A nanobody against a putative pre-16S rRNA nuclease

The surface our nanobody covers is mostly helical, with nonpolar side chains lying among polar and charged ones. It belongs to a putative pre-16S rRNA nuclease from Eubacteriales.

The target sequence is: MKIMSVDYGDARTGIAFCDKNEILATAFATINESYQPKLIEKIKEIISSQNPEMIVIGLPRNMDGSYGFRCEKCKQLGEELKKEIDIPVEYEDERLTTVIAHDILSNNNVKGKKRKANVDAVSAVVILQSFIDKRKSN

The starting nanobody is: QVQLVESGGGLVQAGGSLRLSCAASGSISSVLMMGWYRQAPGKQRELVAAIFRGGLTFYADSVKGRFTLSRDNAKNTVYLQMNSLKPEDTAVYYCNVVSDERYWGQGTQVTVSS

Here is the predicted structure of the unmutated complex.
């Protein structure tokens, strides 16, 4: 399937896609939007133009395995999106991928000034790559 | 279980080159990411370079254009070619593999003299 991943953030949301063979996740875009209803409209525009067959939304966890406030916001986004689109919405629960993404972002130290879209979408790529790898292993 | 064997560190003069290698064995079919971290004395460990299963690579800004990460899939080996080395690159370099868990190599010392 062509799968789209969404890494929801308060200010920036990362978007990645895989090919139909589910081999390679690649960065697509970063959406600068903090207001969730407007974010959903921008996500729908990407869905309409790129025609993914499935959406995957990342669910971050705290280090102790508990769900935090960010996880609840990601679920809210996913459930609202399900009401607006005809394709499946799945969740990817990501302990290790969140840590890897944090390491990448911390080492770049370019927060809030200049960012390449590819760097900002790294979490969305990692989420999607983990999801498609699990589908093939199982 | 993933087992990691690192090699290629050593002492080199500023402007010189080194090539680090890390061979992974075990349950490698589920590897998500391979890469290198480094830790200088008194500093936090930092990501240097990473390659994801799909081929996307990432480099720390401090090493961009000087370091090249590559992978030999037949040998399950990742390489870090380090060119134009600076004294600031002096650190212990750790191979890192992410799959079901996070695995670390034993570390290899890189020392760049002025």
């Amino acid at each position: 399937m062509k799968i789209m991943s969404v890494d929801y953030g308060d200010a920036r949301t990362g978007i990645a896609f895989c090919d139909k063979n589910e081999i390679l996740a690649t960065a697509f875009a970063t959406i600068n939007e903090s207001y969730q209803p407007k974010l959903i409209e921008k996500i729908k525009e990407i869905i309409s133009s790129q025609n993914p067959e499935m959406i995957v939304i990342g669910l971050p966890r705290n280090m102790d395995g508990s769900y935090g406030f960010r996880c609840e916001k990601c679920k809210q986004l996913g459930e609202e999106l399900k009401k607006e689109i005809d394709i499946p919405v799945e969740y990817e629960d990501e302990r290790l991928t969140t840590v890897i993404a944090h390491d990448i972002l911390s080492n770049n130290n370019v927060k809030g000034k200049k960012r390449k879209a590819n760097v900002d979408a790294v979490s969305a790529v990692v989420i999607l790559q983990s999801f498609i790898d699990k589908r093939k292993s199982n | 279980q993933v087992q990691l064997v690192e090699s290629g560190g050593g002492l080199v003069q500023a402007g010189g080159s080194l090539r680090l290698s890390c061979a992974a064995s075990g349950s490698i079919s589920s590897v998500l990411m391979m890469g290198w971290y480094r830790q200088a004395p008194g500093k936090q460990r930092e990501l240097v370079a990473a390659i994801f299963r799909g081929g996307l690579t990432f480099y720390a800004d401090s090493v961009k254009g000087r370091f090249t990460l590559s992978r030999d899939n037949a040998k399950n080996t990742v390489y870090l070619q380090m060119n134009s080395l600076k004294p600031e690159d002096t650190a212990v370099y750790y191979c890192n593999v992410v799959s079901d868990e996070r695995y670390w190599g034993q570390g290899t010392q890189v020392t760049v003299s002025s």

Numbering runs sequentially along each chain, without an antibody scheme. Every structure and effect here is computed, by comparing predicted interfaces, and none is measured. Each variant is compared with the best design so far, the reference. Substitutions are always in the nanobody, and the residues they touch are the target's.

We begin with S30W, F52M and S99A. Ser30 in CDR1 has no steady contact, Phe52 in CDR2 rests on Ile100 and Val126, and Ser99 in CDR3 grazes Leu96. It would seem that the trio leaves predicted affinity higher, and it becomes the reference. Trp30 lies against Asp133, Lys134 and Ser137, hydrogen bonding to the serine. Met52 spans Val126, Gln129 and Ser130, while Ala99 still only grazes Leu96. The added coverage may explain the gain, though we cannot yet divide the credit.

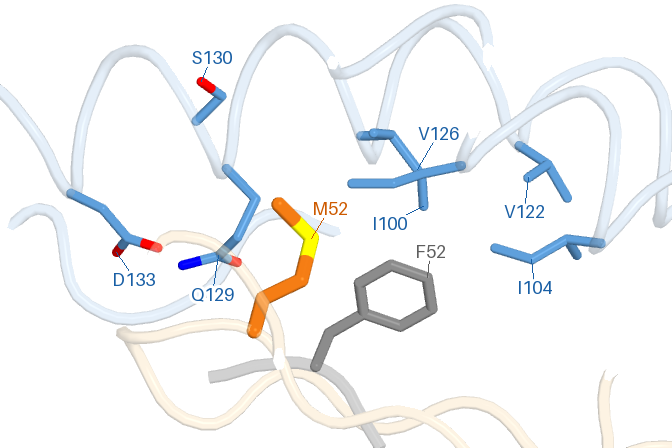
F52M near the target's Ile100, Val126, Gln129 and Ser130, with the old side chain gray, the new one orange and target residues blue. Each close-up shows one of several predicted models, with close polar atoms joined by dashes; the description keeps to bonds found in a majority of the models.

Next, L32N replaces a CDR1 leucine lying against Ile100 and Ser130. Placed in the reference, it shifts predicted binding favorably, and we keep it. Asn32 hydrogen bonds to Ser130, whose hydroxyl plausibly prefers an amide to a hydrocarbon. Elsewhere, the nanobody's Arg53 gains a hydrogen bond to Ser137, and its Asp61 engages Asn108.

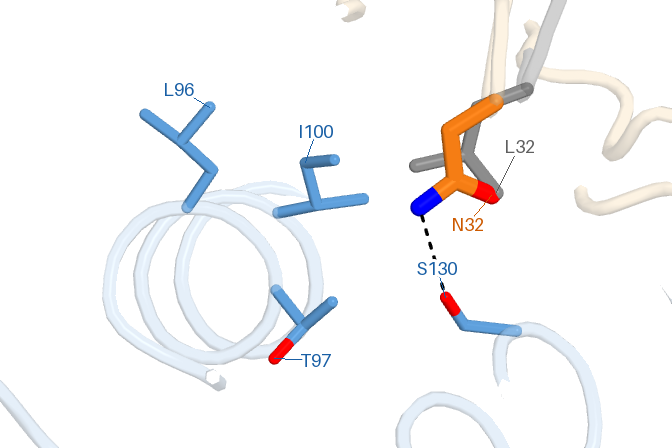
L32N beside the target's Ile100 and Ser130.

Now take G54T, F58P and D100G. In CDR2, Gly54 makes a backbone hydrogen bond to Asp133, and Phe58 covers Ile104 and Val126. In CDR3, Asp100 makes a backbone hydrogen bond to Arg95. Against the target, this variant shows a large loss in predicted affinity. The model cannot place it reliably, and any of the substitutions could be responsible.

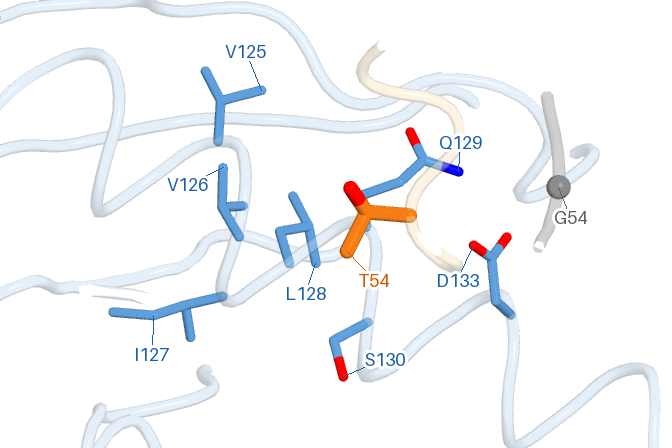
G54T laid onto the earlier design's pose, near the target's Gln129, Ser130 and Asp133.

The following variant combines G54S and F58P, at those same CDR2 sites, with R102L, replacing a CDR3 arginine that forms a salt bridge with Asp103. Together they probably impair modelled binding severely. Again no dependable pose emerges. Leucine cannot pair with a charge, but the shared proline is also a suspect.

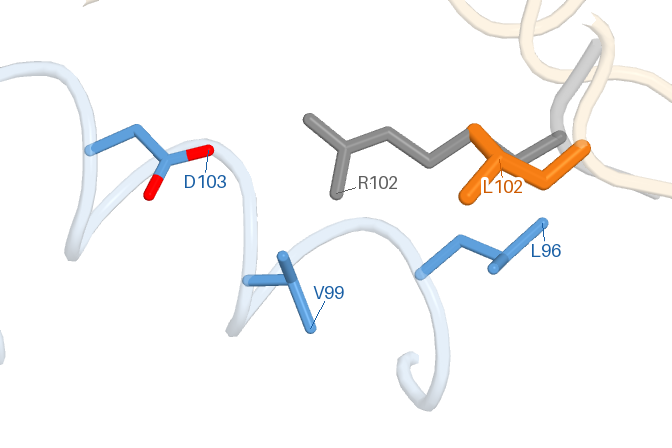
R102L laid onto the earlier design's pose, near the target's Leu96, Val99 and Asp103.

M52S shortens the side chain spanning Val126, Gln129 and Ser130. It appears to leave predicted affinity much lower. Ser52 only brushes Gln129 and Asp133, and the nanobody's Arg53 loses its bond to Ser137. Serine is presumably too small to cover this patch.

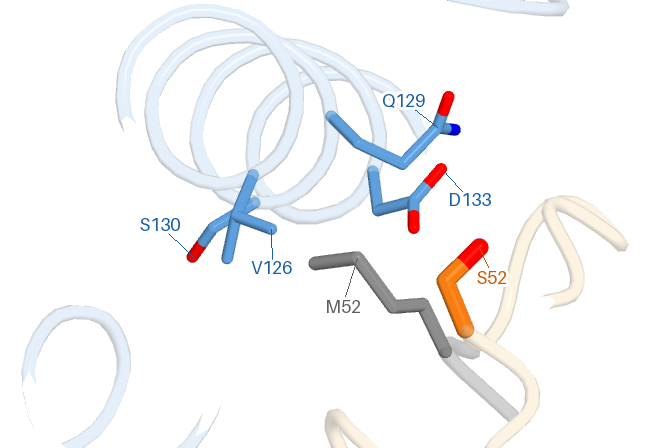
M52S near the target's Val126, Gln129, Ser130 and Asp133.

W30S and M52F restore starting residues, alongside D100E. They replace the tryptophan on Asp133, Lys134 and Ser137, the methionine on Val126, Gln129 and Ser130, and the aspartate bonded to Arg95. In the reference, they shift predicted binding very unfavorably. Ser30 finds no steady partner, and Phe52 reaches Val126 and Gln129 but misses Ser130. Glu100 keeps the backbone bond, so the reversions look the likelier cause.

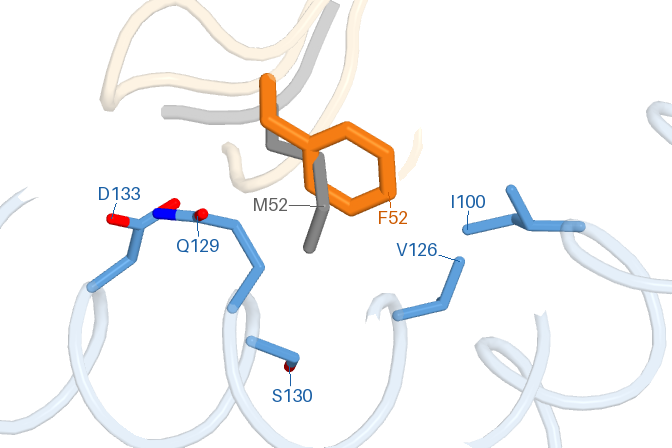
M52F near the target's Val126, Gln129 and Ser130.

R102G removes the side chain paired with Asp103. Evaluated against the target, it gives a steep loss in predicted affinity. No trustworthy pose remains. The salt bridge likely anchors CDR3, although glycine may also loosen the loop.

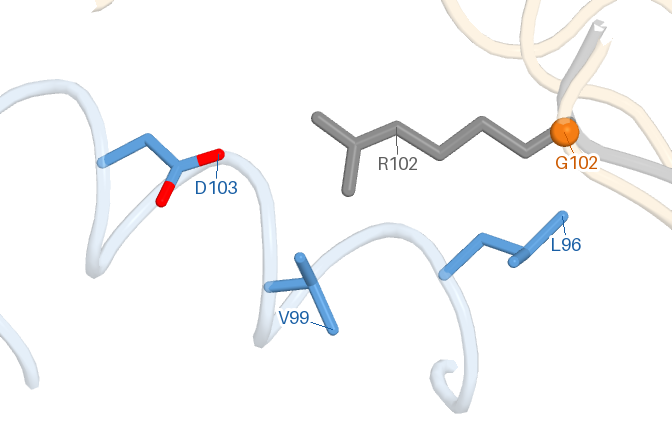
R102G laid onto the earlier design's pose, near the target's Val99 and Asp103.

In CDR2 we try R53I, F58L and Y59N. Arg53 touches Asp133 and bonds to Ser137, Phe58 covers Ile104 and Val126, and Tyr59 skims Asn108. The combination probably weakens modelled binding greatly. Ile53 keeps only Asp133, Leu58 keeps only Val126, and Asn59 skims Ile104 and Asn108. Both thinner packing and the lost hydrogen bond could contribute.

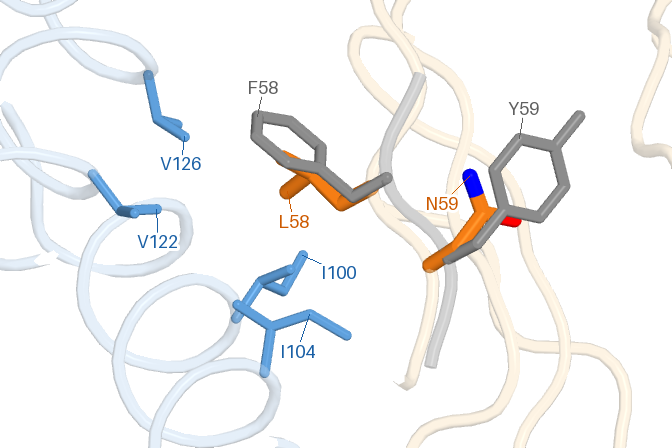
F58L and Y59N, with the target's Ile100, Ile104, Val122 and Val126.

M52Y puts a phenol ring where methionine meets Val126, Gln129 and Ser130. Predicted affinity would seem to end up far lower. The model settles on no convincing pose. Perhaps a rigid ring tipped with a hydroxyl cannot fit where a flexible chain does.

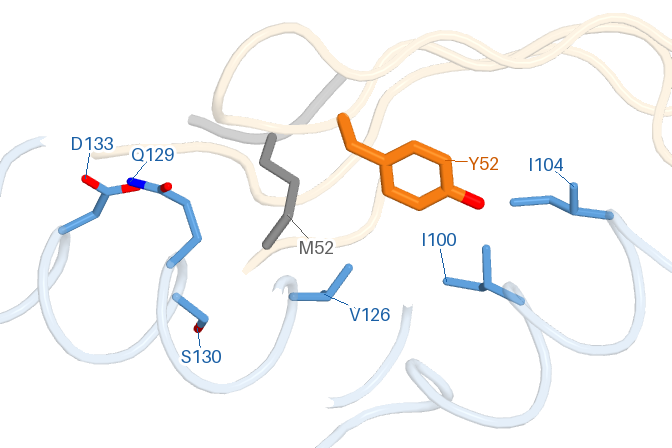
M52Y near the target's Val126, Gln129 and Ser130.

W30S, now alone, removes the indole lying on Asp133, Lys134 and Ser137. In the reference, it shifts predicted binding sharply for the worse. Ser30 holds no steady contact, and the nanobody's Asp100 loses its bond to Arg95. This isolates the tryptophan's value, which likely comes from a broad ring that can both pack and donate a hydrogen bond.

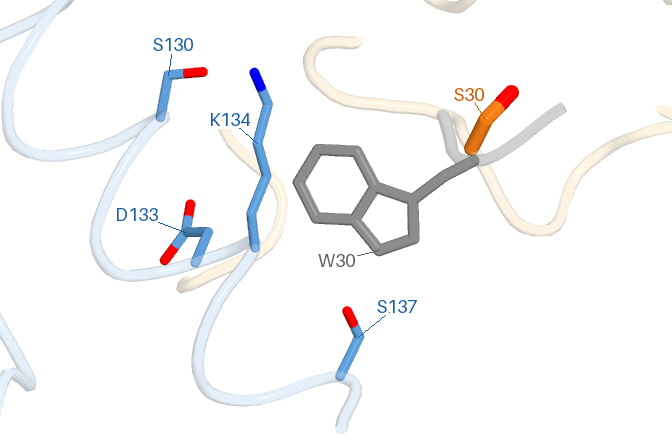
W30S near the target's Asp133, Lys134 and Ser137.

N32Q lengthens the amide bonded to Ser130 by one methylene. Tested against the target, it shows a loss in predicted affinity. Gln32 keeps that bond, but the nanobody's Trp30 loses its own to Ser137. The extra length may nudge CDR1 out of position.

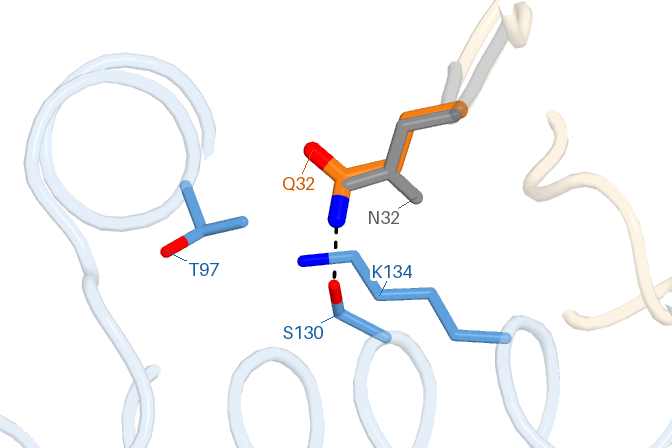
N32Q near the target's Thr97, Ser130 and Lys134.

M52L offers a branched chain in place of the methionine on Val126, Gln129 and Ser130. It probably impairs modelled binding badly. No reliable pose is found, although leucine is similar in size and also nonpolar. With the serine and tyrosine results, this suggests that the site needs reach and a slim, flexible shape.

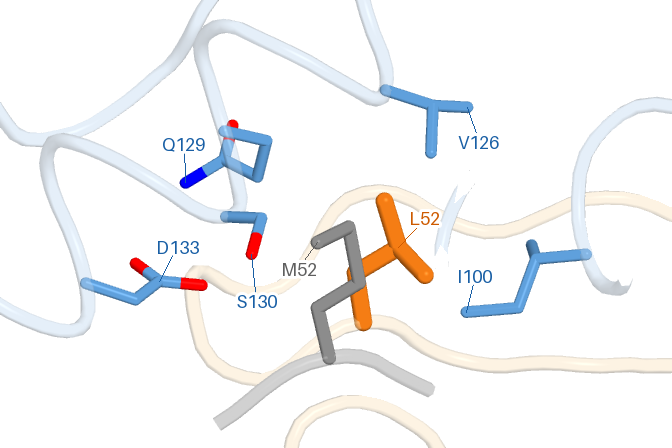
M52L near the target's Val126, Gln129 and Ser130.

F58P, by itself, replaces the ring covering Ile104 and Val126. It would seem to leave predicted affinity far lower. The complex cannot be modelled with confidence. Proline gives up the aromatic surface and may distort the strand. It could account for both earlier losses that included it, so its companion substitutions remain unjudged.

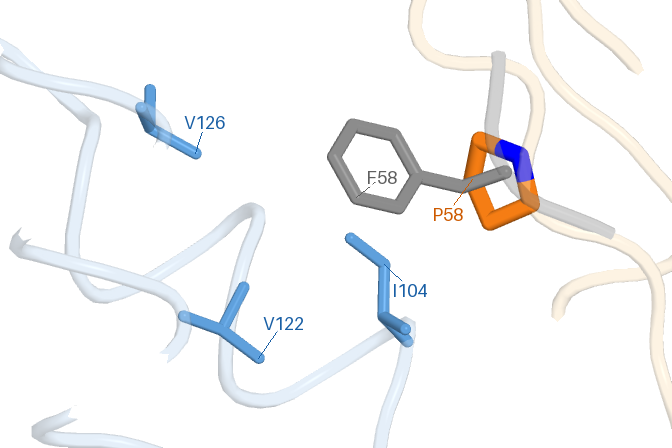
F58P near the target's Ile104, Val122 and Val126.

Then come R53L, F58L and Y59R, changing the arginine at Asp133 and Ser137, the phenylalanine on Ile104 and Val126, and the tyrosine skimming Asn108. Placed in the reference, they shift predicted binding strongly downward. Leu53 keeps Asp133, Arg59 grazes Ile104, and Leu58 merely brushes its nonpolar neighbors. The nanobody's Trp30 also stops packing against Ser137. Leucine may be too small at position 58, but it is never tested alone.

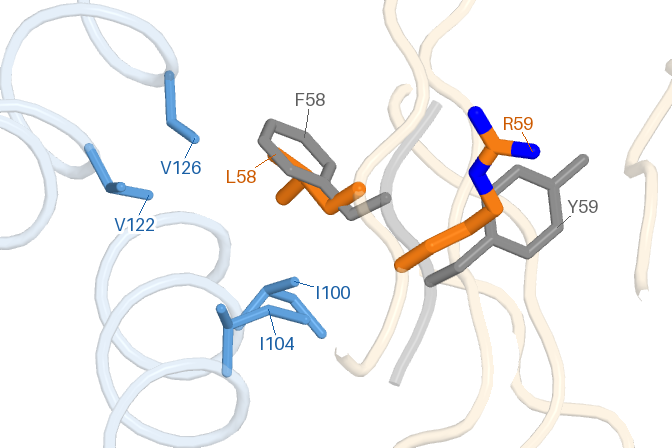
F58L and Y59R, with the target's Ile100, Ile104, Val122 and Val126.

M33F replaces a CDR1 methionine resting on Ile100. Against the target, it shows a gain in predicted affinity and becomes the reference. Phe33 touches Thr97, Ile100 and Val126, so the ring likely covers this largely nonpolar patch more fully. The nanobody's Arg53 lets go of Asp133 and Ser137, which suggests those contacts are dispensable.

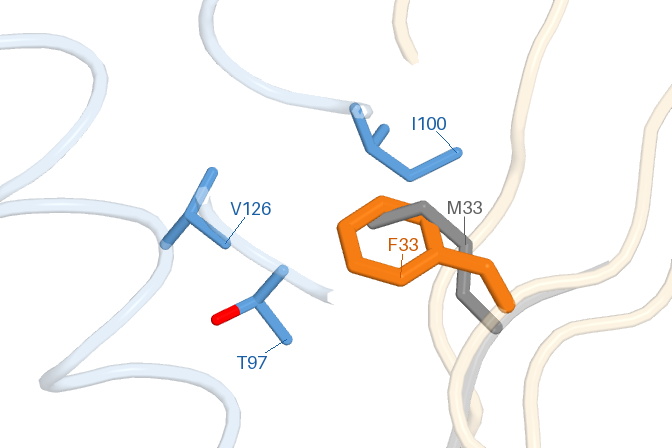
M33F among the target's Thr97, Ile100 and Val126.

L56P changes a CDR2 leucine that now lies against Leu24 and Gln129. It probably impairs modelled binding. Pro56 touches the same residues, so the contacts do not explain the loss.

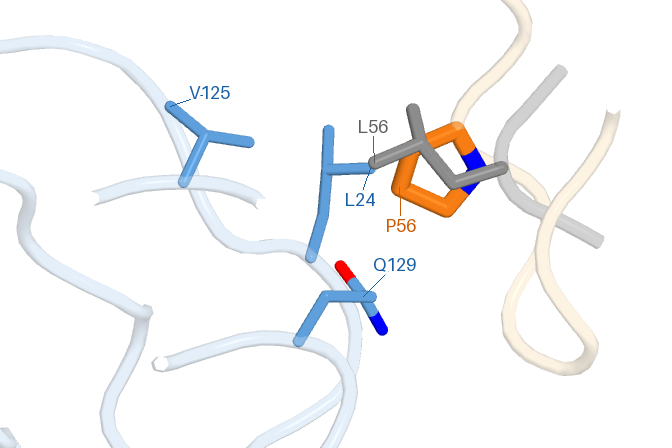
L56P near the target's Leu24, Val125 and Gln129.

The best design therefore carries S30W, L32N, M33F, F52M and S99A. Its modelled interface is confident, and its predicted binding is far better than at the start.

Its sequence is: QVQLVESGGGLVQAGGSLRLSCAASGSISWVNFMGWYRQAPGKQRELVAAIMRGGLTFYADSVKGRFTLSRDNAKNTVYLQMNSLKPEDTAVYYCNVVADERYWGQGTQVTVSS

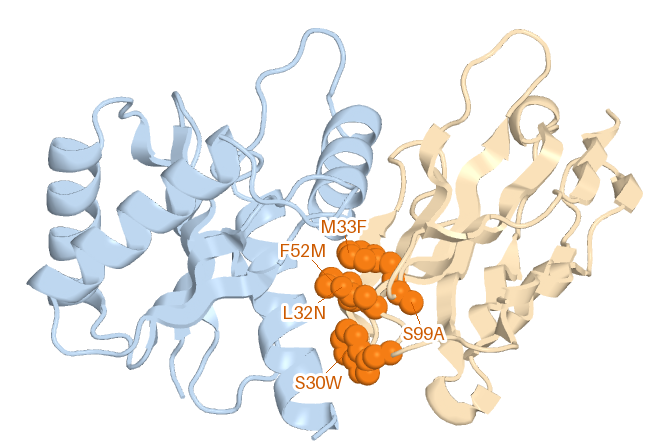
The final complex, with the target pale blue, the nanobody pale orange and side chains that differ from the start as orange spheres.

So what does this target want? The predictions favor aromatic rings at nanobody positions 33 and 58, over the target's nonpolar Ile100, Ile104 and Val126, and a slender methionine at 52, reaching from Val126 to Ser130. They favor tryptophan at 30 against Asp133, Lys134 and Ser137, a short amide at 32 for Ser130, and arginine at 102 opposite Asp103. The nanobody's Tyr37, Leu47, Asp61, Val98 and Glu101 also make contacts, but go untested.

The predictions disfavor proline at 56 or 58, shrinking 30 or 102, lengthening the amide at 32, and serine, leucine or tyrosine at 52. At that last position, a close match in size and chemistry is not enough, and shape appears to decide.